# Nanobody design against a Rhizobium plasmid stabilization protein

The target is a plasmid stabilization protein from Rhizobium, or possibly one domain of it.

Target sequence: MTYEIRYTKDALDDLDRLYTYLVQYDLALAERAYTAVQAAISSLERLPLIHRMAKGGDPALREMVIAFGTTGYVVLYRIVSDDLLTVAAIRHQREDDYR

Starting nanobody (VHH) sequence: EVQLVESGGGLVQAGDSLRLSCTASGRIPRYYIMAWFRQAPGKEREFVSVIRWSDGSTDYADSVRGRFSISADSAKNTVYLQMNSLKPEDTAVYYCAVLGFELDEGGRLTLLKPHWGQGTQVTVSS

This is the structural model for those sequences.
């Protein structure tokens, strides 16, 4: 059984901004980081419940931490139903809120 | 597949200006950015400037900030790099790149392989 993954506009904007930021410093690193984020998000199709709950007590809202070298990314997603989740935000671990 | 053609390079003197163009054709990604990179002899390719097609936001390498300006004509799928106050250290082959991703029918994101132009030579004599 697998989950369909949808993205909010904010999440797509986050992906675009993170990629644009990394490209300015190292294109090869940007590709590896983006590929890692994409692969981690794809894993949610099968195992969305193994990641920690987000703050605020909502059991449908979860965070996936993605390690990447000496840094990482955090993906905020909502389990909408038994077969659907929505990625709501993506941030770098050392970034302030970038809504 | 997307194809990129750069133009506008040449030989100029320090202090002069040049305007580079990059025209994209073929299959252009839905979510993409266009960027300029440059490569001087014996050095690695380095970032120069970027524009996000979706909202027109721009950014620049510190070495060119204030001197170079990136802009887009979405009707022509063309990005320009206006280079003012050129210095000998700006001498390089300038490459245009399209970077992006797609959503498929199932909502999966796919990072697309970067697409590069052939480059255009800019030479700034002192």
């Amino acid at each position: 059984m697998t989950y369909e993954i949808r993205y909010t506009k904010d999440a797509l904007d986050d992906l675009d901004r993170l990629y644009t930021y990394l490209v300015q410093y190292d294109l090869a690193l940007a590709e590896r980081a983006y590929t890692a984020v994409q692969a981690a998000i794809s894993s949610l199709e099968r195992l969305p419940l193994i990641h920690r709950m987000a703050k605020g007590g909502d059991p449908a809202l979860r965070e996936m931490v993605i390690a990447f070298g000496t840094t990482g990314y955090v993906v905020l997603y909502r389990i909408v139903s038994d077969d659907l989740l929505t990625v709501a935000a993506i941030r770098h671990q050392r970034e302030d809120d970038y809504r | 597949e997307v194809q990129l053609v750069e133009s506008g390079g040449g030989l100029v003197q320090a202090g002069d200006s040049l305007r580079l163009s990059c025209t994209a054709s073929g299959r252009i990604p839905r979510y993409y950015i266009m960027a300029w990179f440059r490569q001087a002899p014996g050095k690695e390719r380095e970032f120069v400037s970027v524009i996000r097609w979706s909202d027109g936001s721009t950014d620049y390498a510190d070495s060119v900030r204030g001197r170079f300006s990136i802009s887009a004509d979405s009707a022509k799928n063309t990005v320009y790099l206006q280079m003012n106050s050129l210095k000998p250290e700006d001498t390089a082959v300038y490459y245009c790149a399209v970077l992006g991703f797609e959503l498929d029918e199932g909502g999966r994101l796919t990072l697309l392989k970067p697409h590069w132009g052939q480059g255009t030579q800019v030479t700034v004599s002192s």

The site on the target is mostly helical, with I5 and Y7 contributed by a strand. It mixes hydrophobic and aromatic residues (L12, L15, Y19, V23, L27, Y34), polar ones (T20, Q24, Q38) and acidic ones (D13, D16, E31, E45).

All structures and binding effects here come from a prediction model, not from measurement. Numbering is sequential along each chain and follows no antibody scheme. Mutations are always in the binder, and target residues are labelled as such. Each design is built on and compared with the baseline, the best design so far, which at first is the starting nanobody.

## 1. R52Y/P114K

R52 in CDR2 lies against target D16 and T20, and P114 in CDR3 against target E31. The pair is predicted to impair binding severely, and the design is dropped. The model cannot place this binder reliably, so its contacts are unknown. Removing a positive charge beside an aspartate is one possible cause.

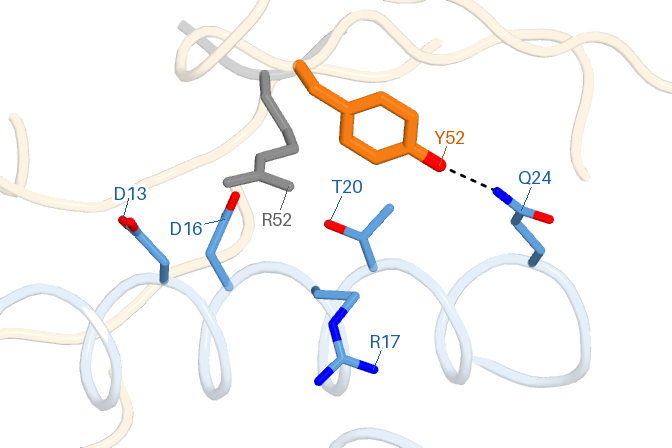
R52Y near target D13, D16, R17, T20 and Q24, with the old side chain gray, the new one orange and target residues blue. In every panel, a dashed line is a polar contact in that particular model; the discussion ignores those that don't recur across predictions.

## 2. R52Y/L99K

The same CDR2 mutation is paired with a change at L99 in CDR3, which touches target Y19, V23 and L27. Predicted binding again falls sharply, with no dependable pose, and the baseline stands. R52Y is the common suspect, though a lysine would probably also sit badly in that hydrophobic patch.

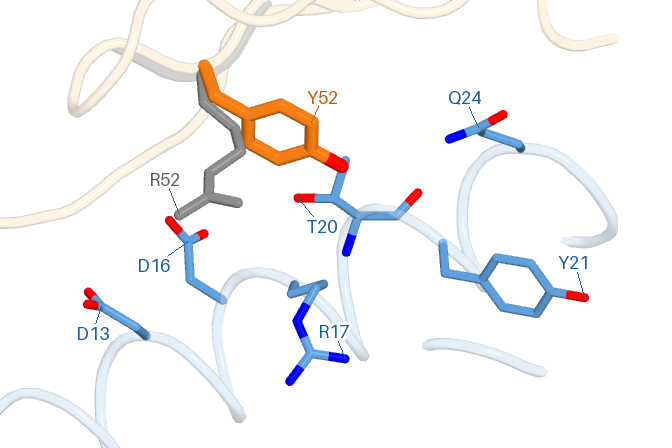
R52Y laid onto the earlier design's pose, with target D13, D16, R17, T20, Y21 and Q24.

## 3. Y32N/T110P

Y32 in CDR1 has no stable contact, and T110 in CDR3 only grazes target Q38. Together the mutations are predicted to improve binding greatly, and this design becomes the baseline.

N32 makes no stable contact either, but the P110 backbone hydrogen-bonds to target Y34. Binder Y31 gains contacts with target D13 and D16, and L112 takes over from L111 against target Y19. Proline restricts the backbone and may hold CDR3 in a suitable shape, although neither mutation is tested alone.

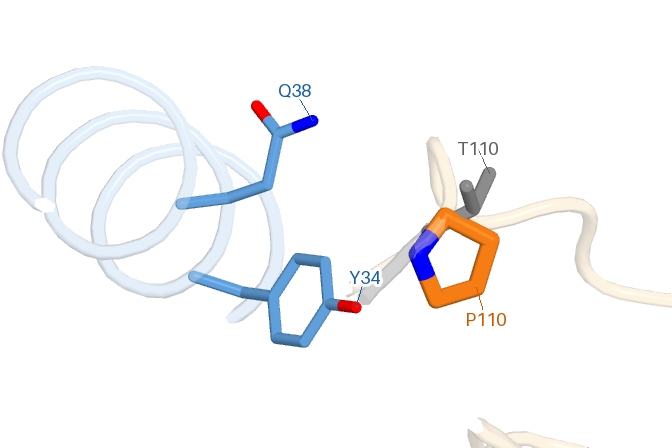
T110P with target Y34 and Q38.

## 4. Y31K/F101Y/R108N

Y31 touches target L12, D13 and D16, with a hydrogen bond to D13. In CDR3, F101 rests on target L15, D16 and Y34, and R108 forms a salt bridge with target E45. The combination is predicted to impair binding heavily and is discarded.

Y101 keeps its packing and adds hydrogen bonds to target D16 and the L12 backbone. However, K31 only brushes target D16 and N108 loses the salt bridge, losses that seem to outweigh the new bonds.

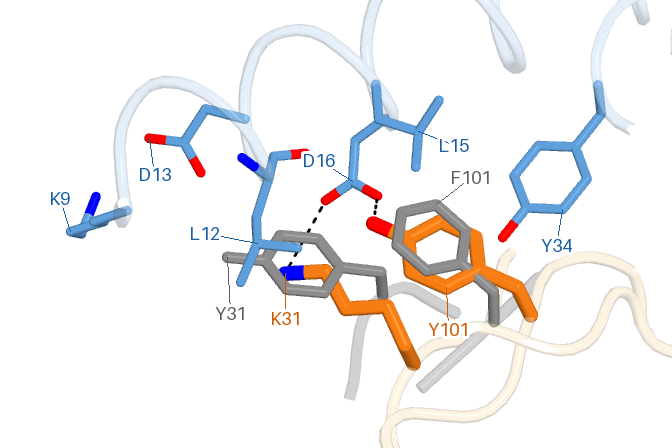
F101Y and Y31K with target K9, L12, D13, L15, D16 and Y34.

## 5. Y31L/F101L/P110E

Leucines replace the two rings that touch target D16, and glutamate replaces the proline bonded to target Y34. The model predicts impaired binding, so none is kept.

L31 scarcely reaches target D16, L101 holds only target L15 and Y34, and E110 lacks the backbone bond. Binder R52 and S54 also lose their bonds to target D16. Smaller side chains and a looser loop could both contribute.

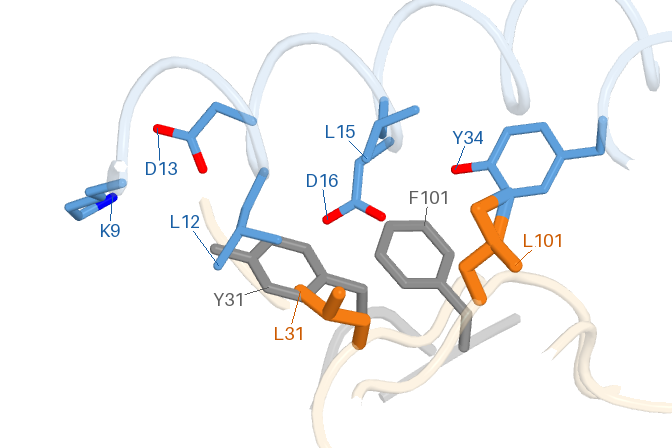
F101L and Y31L with target K9, L12, D13, L15, D16 and Y34.

## 6. Y31N/I33P/K113P

In CDR1, Y31 hydrogen-bonds to target D13 and I33 touches target Y19 and T20. K113 in CDR3 has no lasting contact. This design is predicted to impair binding substantially and is set aside.

N31 loses contact, P33 shifts to target D16, and P113 meets target Y34. Binder R52 and S54 lose contacts with target D16. The two prolines may distort their loops, on top of the loss of the tyrosine.

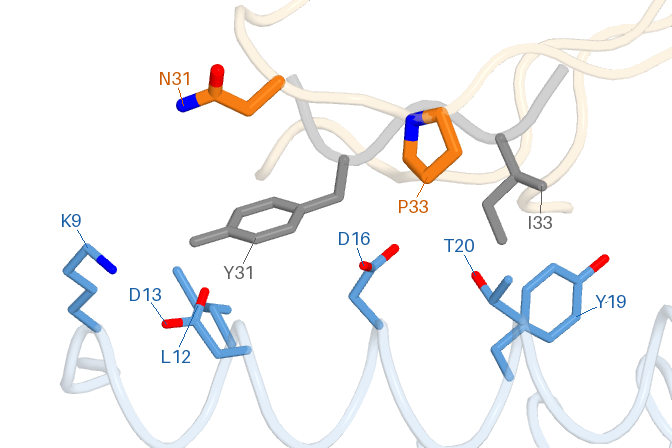
I33P and Y31N with target K9, L12, D13, D16, Y19 and T20.

## 7. L99V/L103D

Both CDR3 leucines make hydrophobic contacts, L99 with target Y19, V23 and L27, and L103 with target Y7 and L12. A large impairment of binding is predicted, leaving the baseline unchanged.

The shorter V99 reaches only target Y19, and D103 has no stable partner. The likely cost is lost packing on two patches, one of which suits a carboxylate poorly.

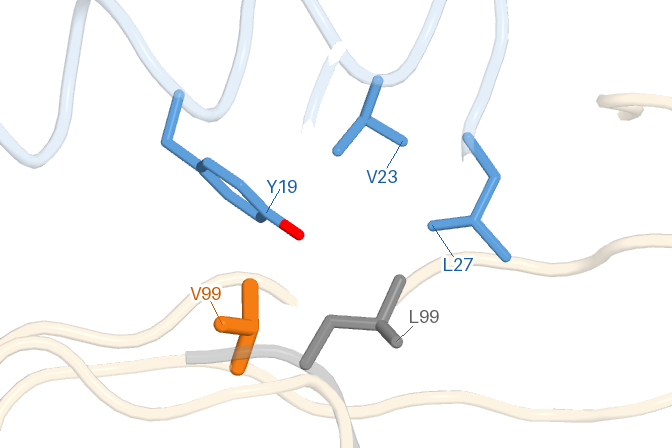
L99V with target Y19, V23 and L27.

## 8. G100D/L103Y

G100 in CDR3 lightly touches target Y19, while L103 sits on target Y7 and L12. These mutations are predicted to impair binding severely and are not kept. No trustworthy pose emerges, so contacts cannot explain the result. Position 100 may lack room for a side chain, or tyrosine may be too bulky at 103.

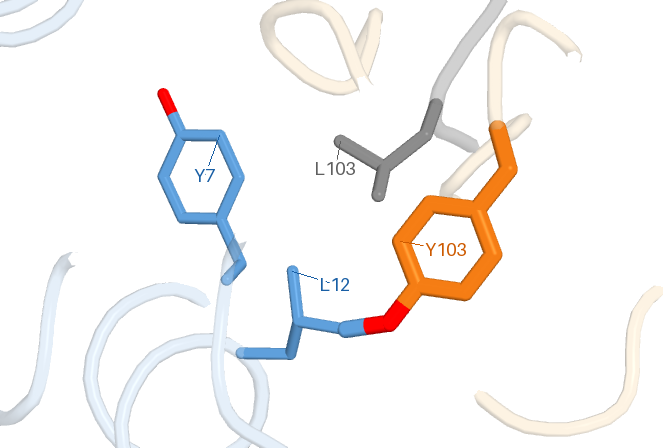
L103Y with target Y7 and L12.

## 9. F101L/P110L

F101 contacts target L15, D16 and Y34, and the P110 backbone bonds to target Y34. The double leucine design is predicted to impair binding, and the baseline stays.

L101 no longer touches target D16, L110 has no stable contact, and binder Y31 loses its bond to target D13. As in design 5, the ring and the proline go together, so their roles cannot be separated.

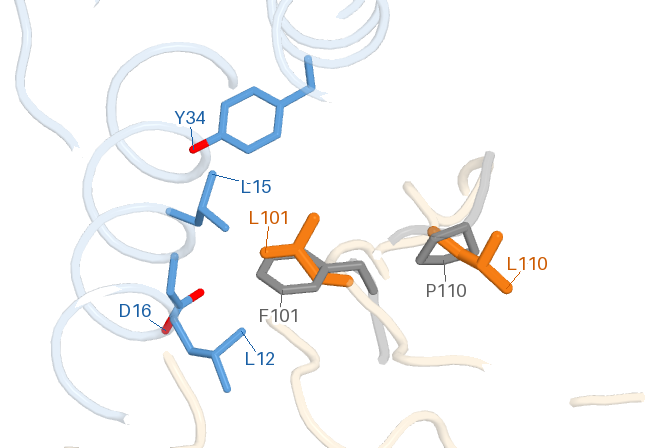
F101L and P110L with target L12, L15, D16 and Y34.

## 10. Y31K/L109F

Y31 lies against target L12, D13 and D16. L109 in CDR3 touches target Y7, L15 and Q38, with a backbone hydrogen bond to Q38. Predicted binding is impaired, and both mutations are dropped.

F109 extends to target Y34 and I41, and its backbone bond moves to Y34. K31 makes no stable contact, and binder L112 loses target Y19 and E31. The larger ring may displace its neighbours, or Y31K may mask a useful change.

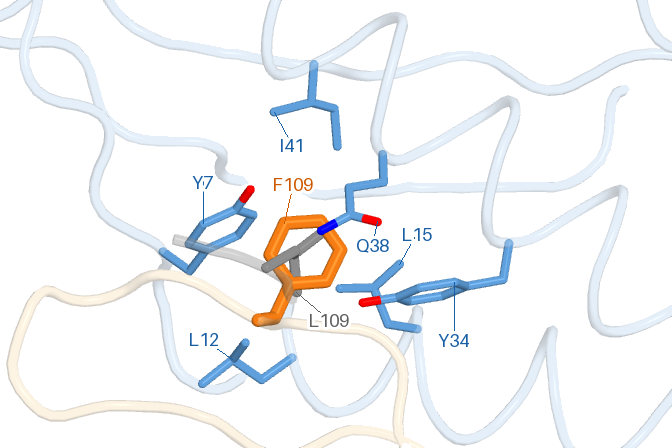
L109F with target Y7, L12, L15, Y34, Q38 and I41.

## 11. I33N/G100K

I33 rests on target Y19 and T20, and G100 just reaches target Y19. The pair is predicted to impair binding strongly and goes no further.

N33 hydrogen-bonds to target D16, but K100 finds no partner and binder Y31 loses its bond to target D13. Alongside design 8, this suggests that the loop needs glycine's small size or backbone freedom at 100.

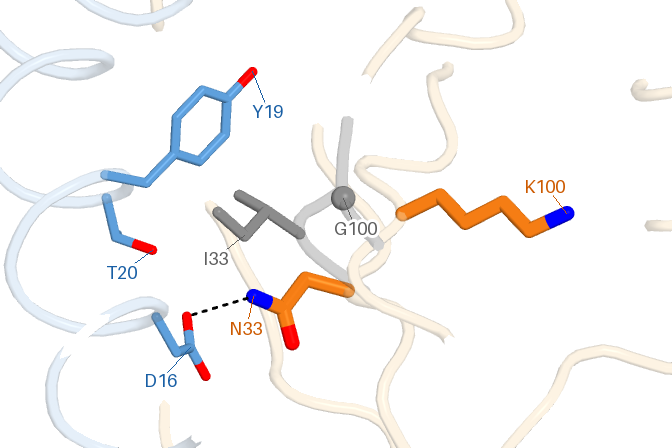
I33N and G100K with target D16, Y19 and T20.

## 12. E105D/P110I

E105 in CDR3 has no stable contact, whereas the P110 backbone bonds to target Y34. The prediction is impaired binding, so the baseline holds.

Neither new residue engages the target, and the contacts of binder Y31 with target D13 and of L112 with target Y19 are reduced or lost. Since E105D is conservative, losing the proline is the likelier cause.

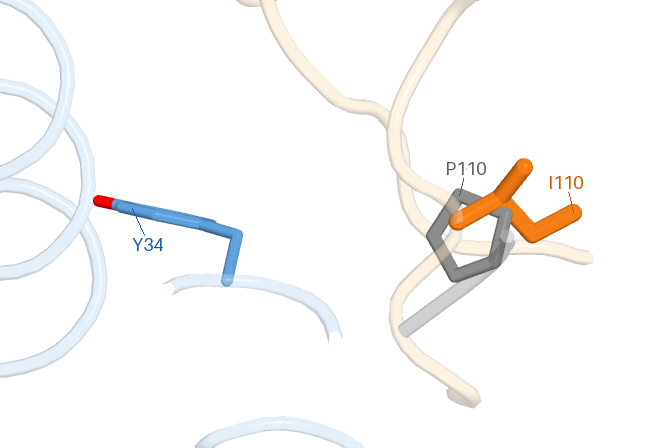
P110I with target Y34.

## 13. Y31W/L112Y

Y31 hydrogen-bonds to target D13, and L112 in CDR3 lies on target Y19, E31 and Y34. These larger side chains are predicted to impair binding and are not carried forward.

Y112 retains the packing and adds a hydrogen bond to target Y19, but W31 has no stable contact. Aromatic character alone apparently does not replace the tyrosine's shape and hydroxyl.

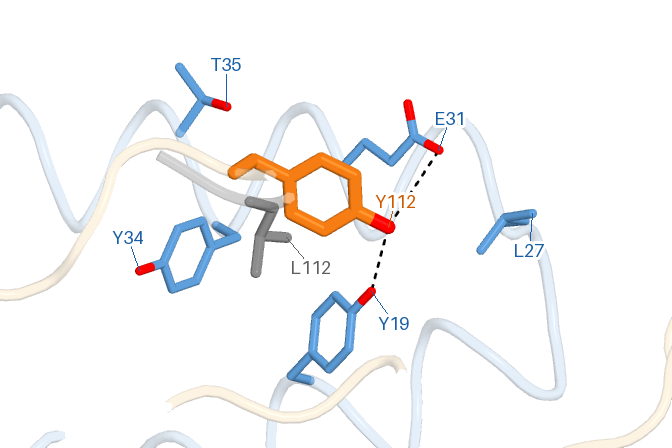
L112Y with target Y19, L27, E31, Y34 and T35.

## 14. D59V/L112T

D59 in CDR2 touches target Q24, and L112 touches target Y19, E31 and Y34. This design is predicted to improve binding and becomes the baseline.

V59 still meets target Q24, framework F47 gains target V23, and T112 has no stable contact. The contacts do not readily explain the gain. Removing a negative charge facing an acidic target may help, and the packing at 112 appears dispensable.

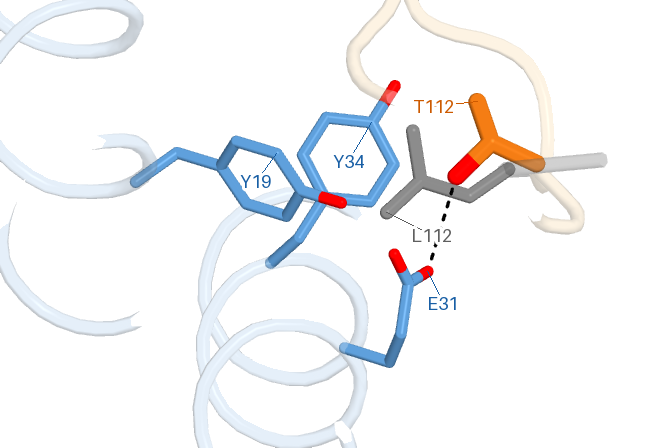
L112T with target Y19, E31 and Y34.

## 15. I33H/S54R

I33 now touches target Y19 and V23, and S54 in CDR2 hydrogen-bonds to target D16. The mutations are predicted to impair binding, and design 14 remains the baseline.

H33 hydrogen-bonds to target D16 and T20, and R54 forms salt bridges with target D13 and D16. Meanwhile, binder R52, L99 and L109 lose packing on target T20, L27 and Q38, respectively. The new polar bonds may come at the expense of the wider fit.

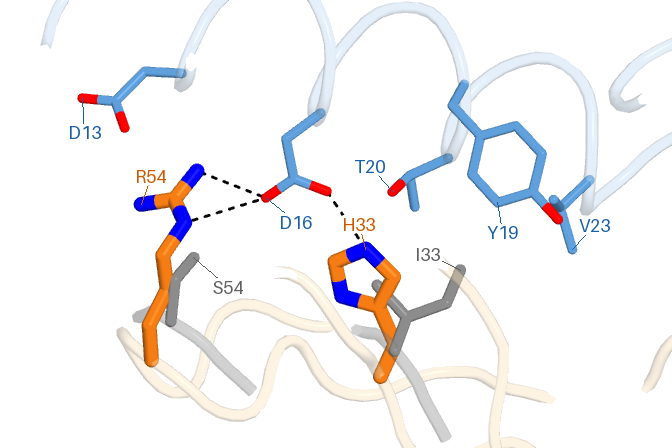
I33H and S54R with target D13, D16, Y19, T20 and V23.

## 16. P29S/I33K/E105D

P29 in CDR1 and E105 have no stable contacts, while I33 lies on target Y19 and V23. Improved binding is predicted, and all three mutations enter the baseline.

K33 forms a salt bridge with target D16 and a hydrogen bond with T20, while S29 and D105 stay uninvolved. Binder N32 gains a bond to target D16, R52 a salt bridge to target D13, and G100 a backbone bond to target Y19. Binder Y31 loses packing, and R30 is no longer close to the like-charged target K9. The lysine plausibly drives the gain, though it is not isolated.

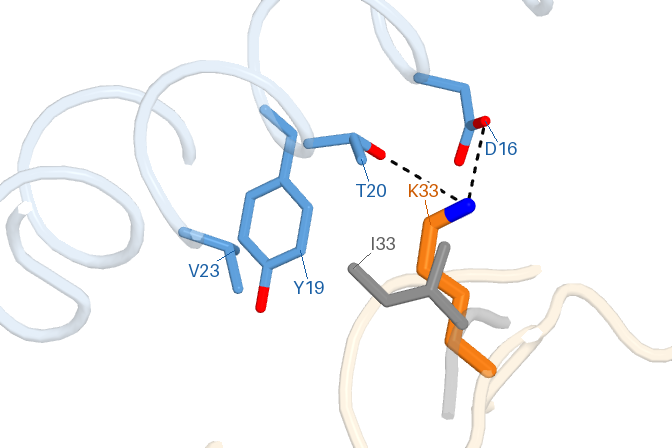
I33K with target D16, Y19, T20 and V23.

## 17. K33N/G107S

K33 bonds to target D16 and T20, and G107 in CDR3 skims target I5 and Y7. The pair is predicted to impair binding and is discarded.

S107 settles against target I5, but N33 keeps only a hydrogen bond to target D16. The bonds from binder R52 to target D13 and from G100 to target Y19 disappear. Lysine's charge and reach probably support this network better than asparagine can.

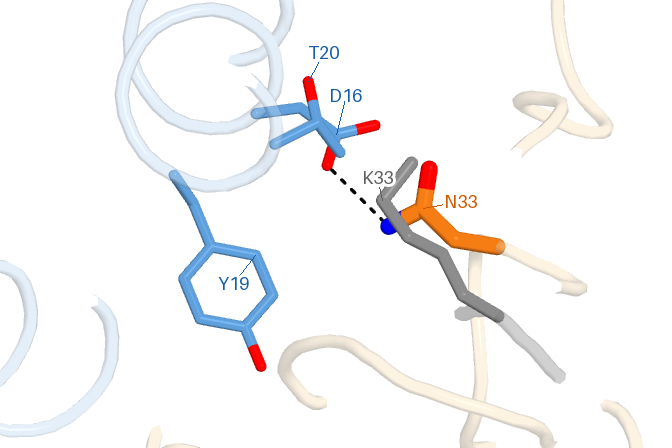
K33N with target D16, Y19 and T20.

## 18. R52K/G100Y

R52 forms salt bridges with target D13 and D16, and the G100 backbone bonds to target Y19. These changes are predicted to impair binding severely and are not kept.

K52 bridges only to target D16, Y100 has no stable contact, and binder N32 loses its bond to target D16. Arginine's broad guanidinium group may be needed to span both aspartates, and position 100 again seems to favor glycine.

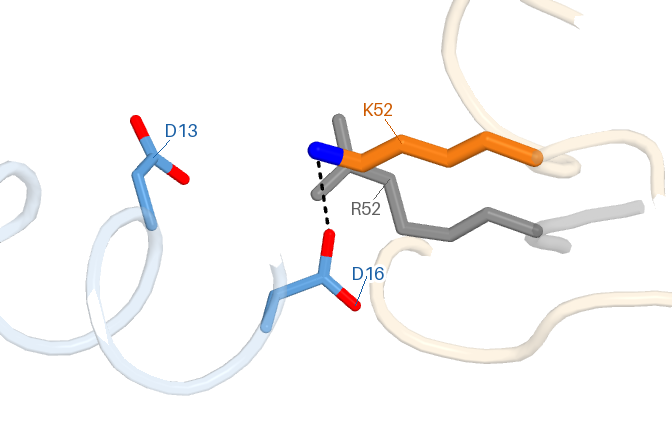
R52K with target D13 and D16.

## What the target wants from a binder

Design 16 is the best overall, carrying P29S/Y32N/I33K/D59V/E105D/T110P/L112T. It has a confidently modelled interface and is predicted to bind far better than the starting nanobody.

Final sequence: EVQLVESGGGLVQAGDSLRLSCTASGRISRYNKMAWFRQAPGKEREFVSVIRWSDGSTVYADSVRGRFSISADSAKNTVYLQMNSLKPEDTAVYYCAVLGFELDDGGRLPLTKPHWGQGTQVTVSS

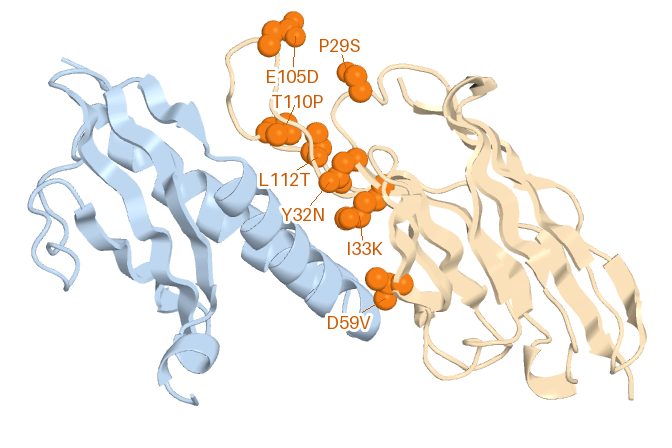
The final complex, with the target pale blue, the binder pale orange and side chains that differ from the start as orange spheres.

At target D13 and D16, the predictions favor well-placed positive charges, R52 and K33, supported by a hydrogen bond from N32. Positive charge is not enough in itself, since designs with K31 or R54 fare worse.

Elsewhere they favor hydrophobic side chains. F101, L103 and L109 cover target Y7, L12, L15 and Y34, while framework F37, F47 and W116, together with V59, cover target V23, Q24 and L27. G100 and P110 supply backbone bonds to target Y19 and Y34.

The predictions argue against adding a side chain at 100, replacing R52 or P110, shrinking F101, or shortening or charging the leucines at 99 and 103. Every design replacing Y31 also fares worse, although it has no stable contact in the final model. Extra hydrogen bonds do not appear to compensate for lost packing. Because mutations always come in groups, these preferences for single positions remain inferences.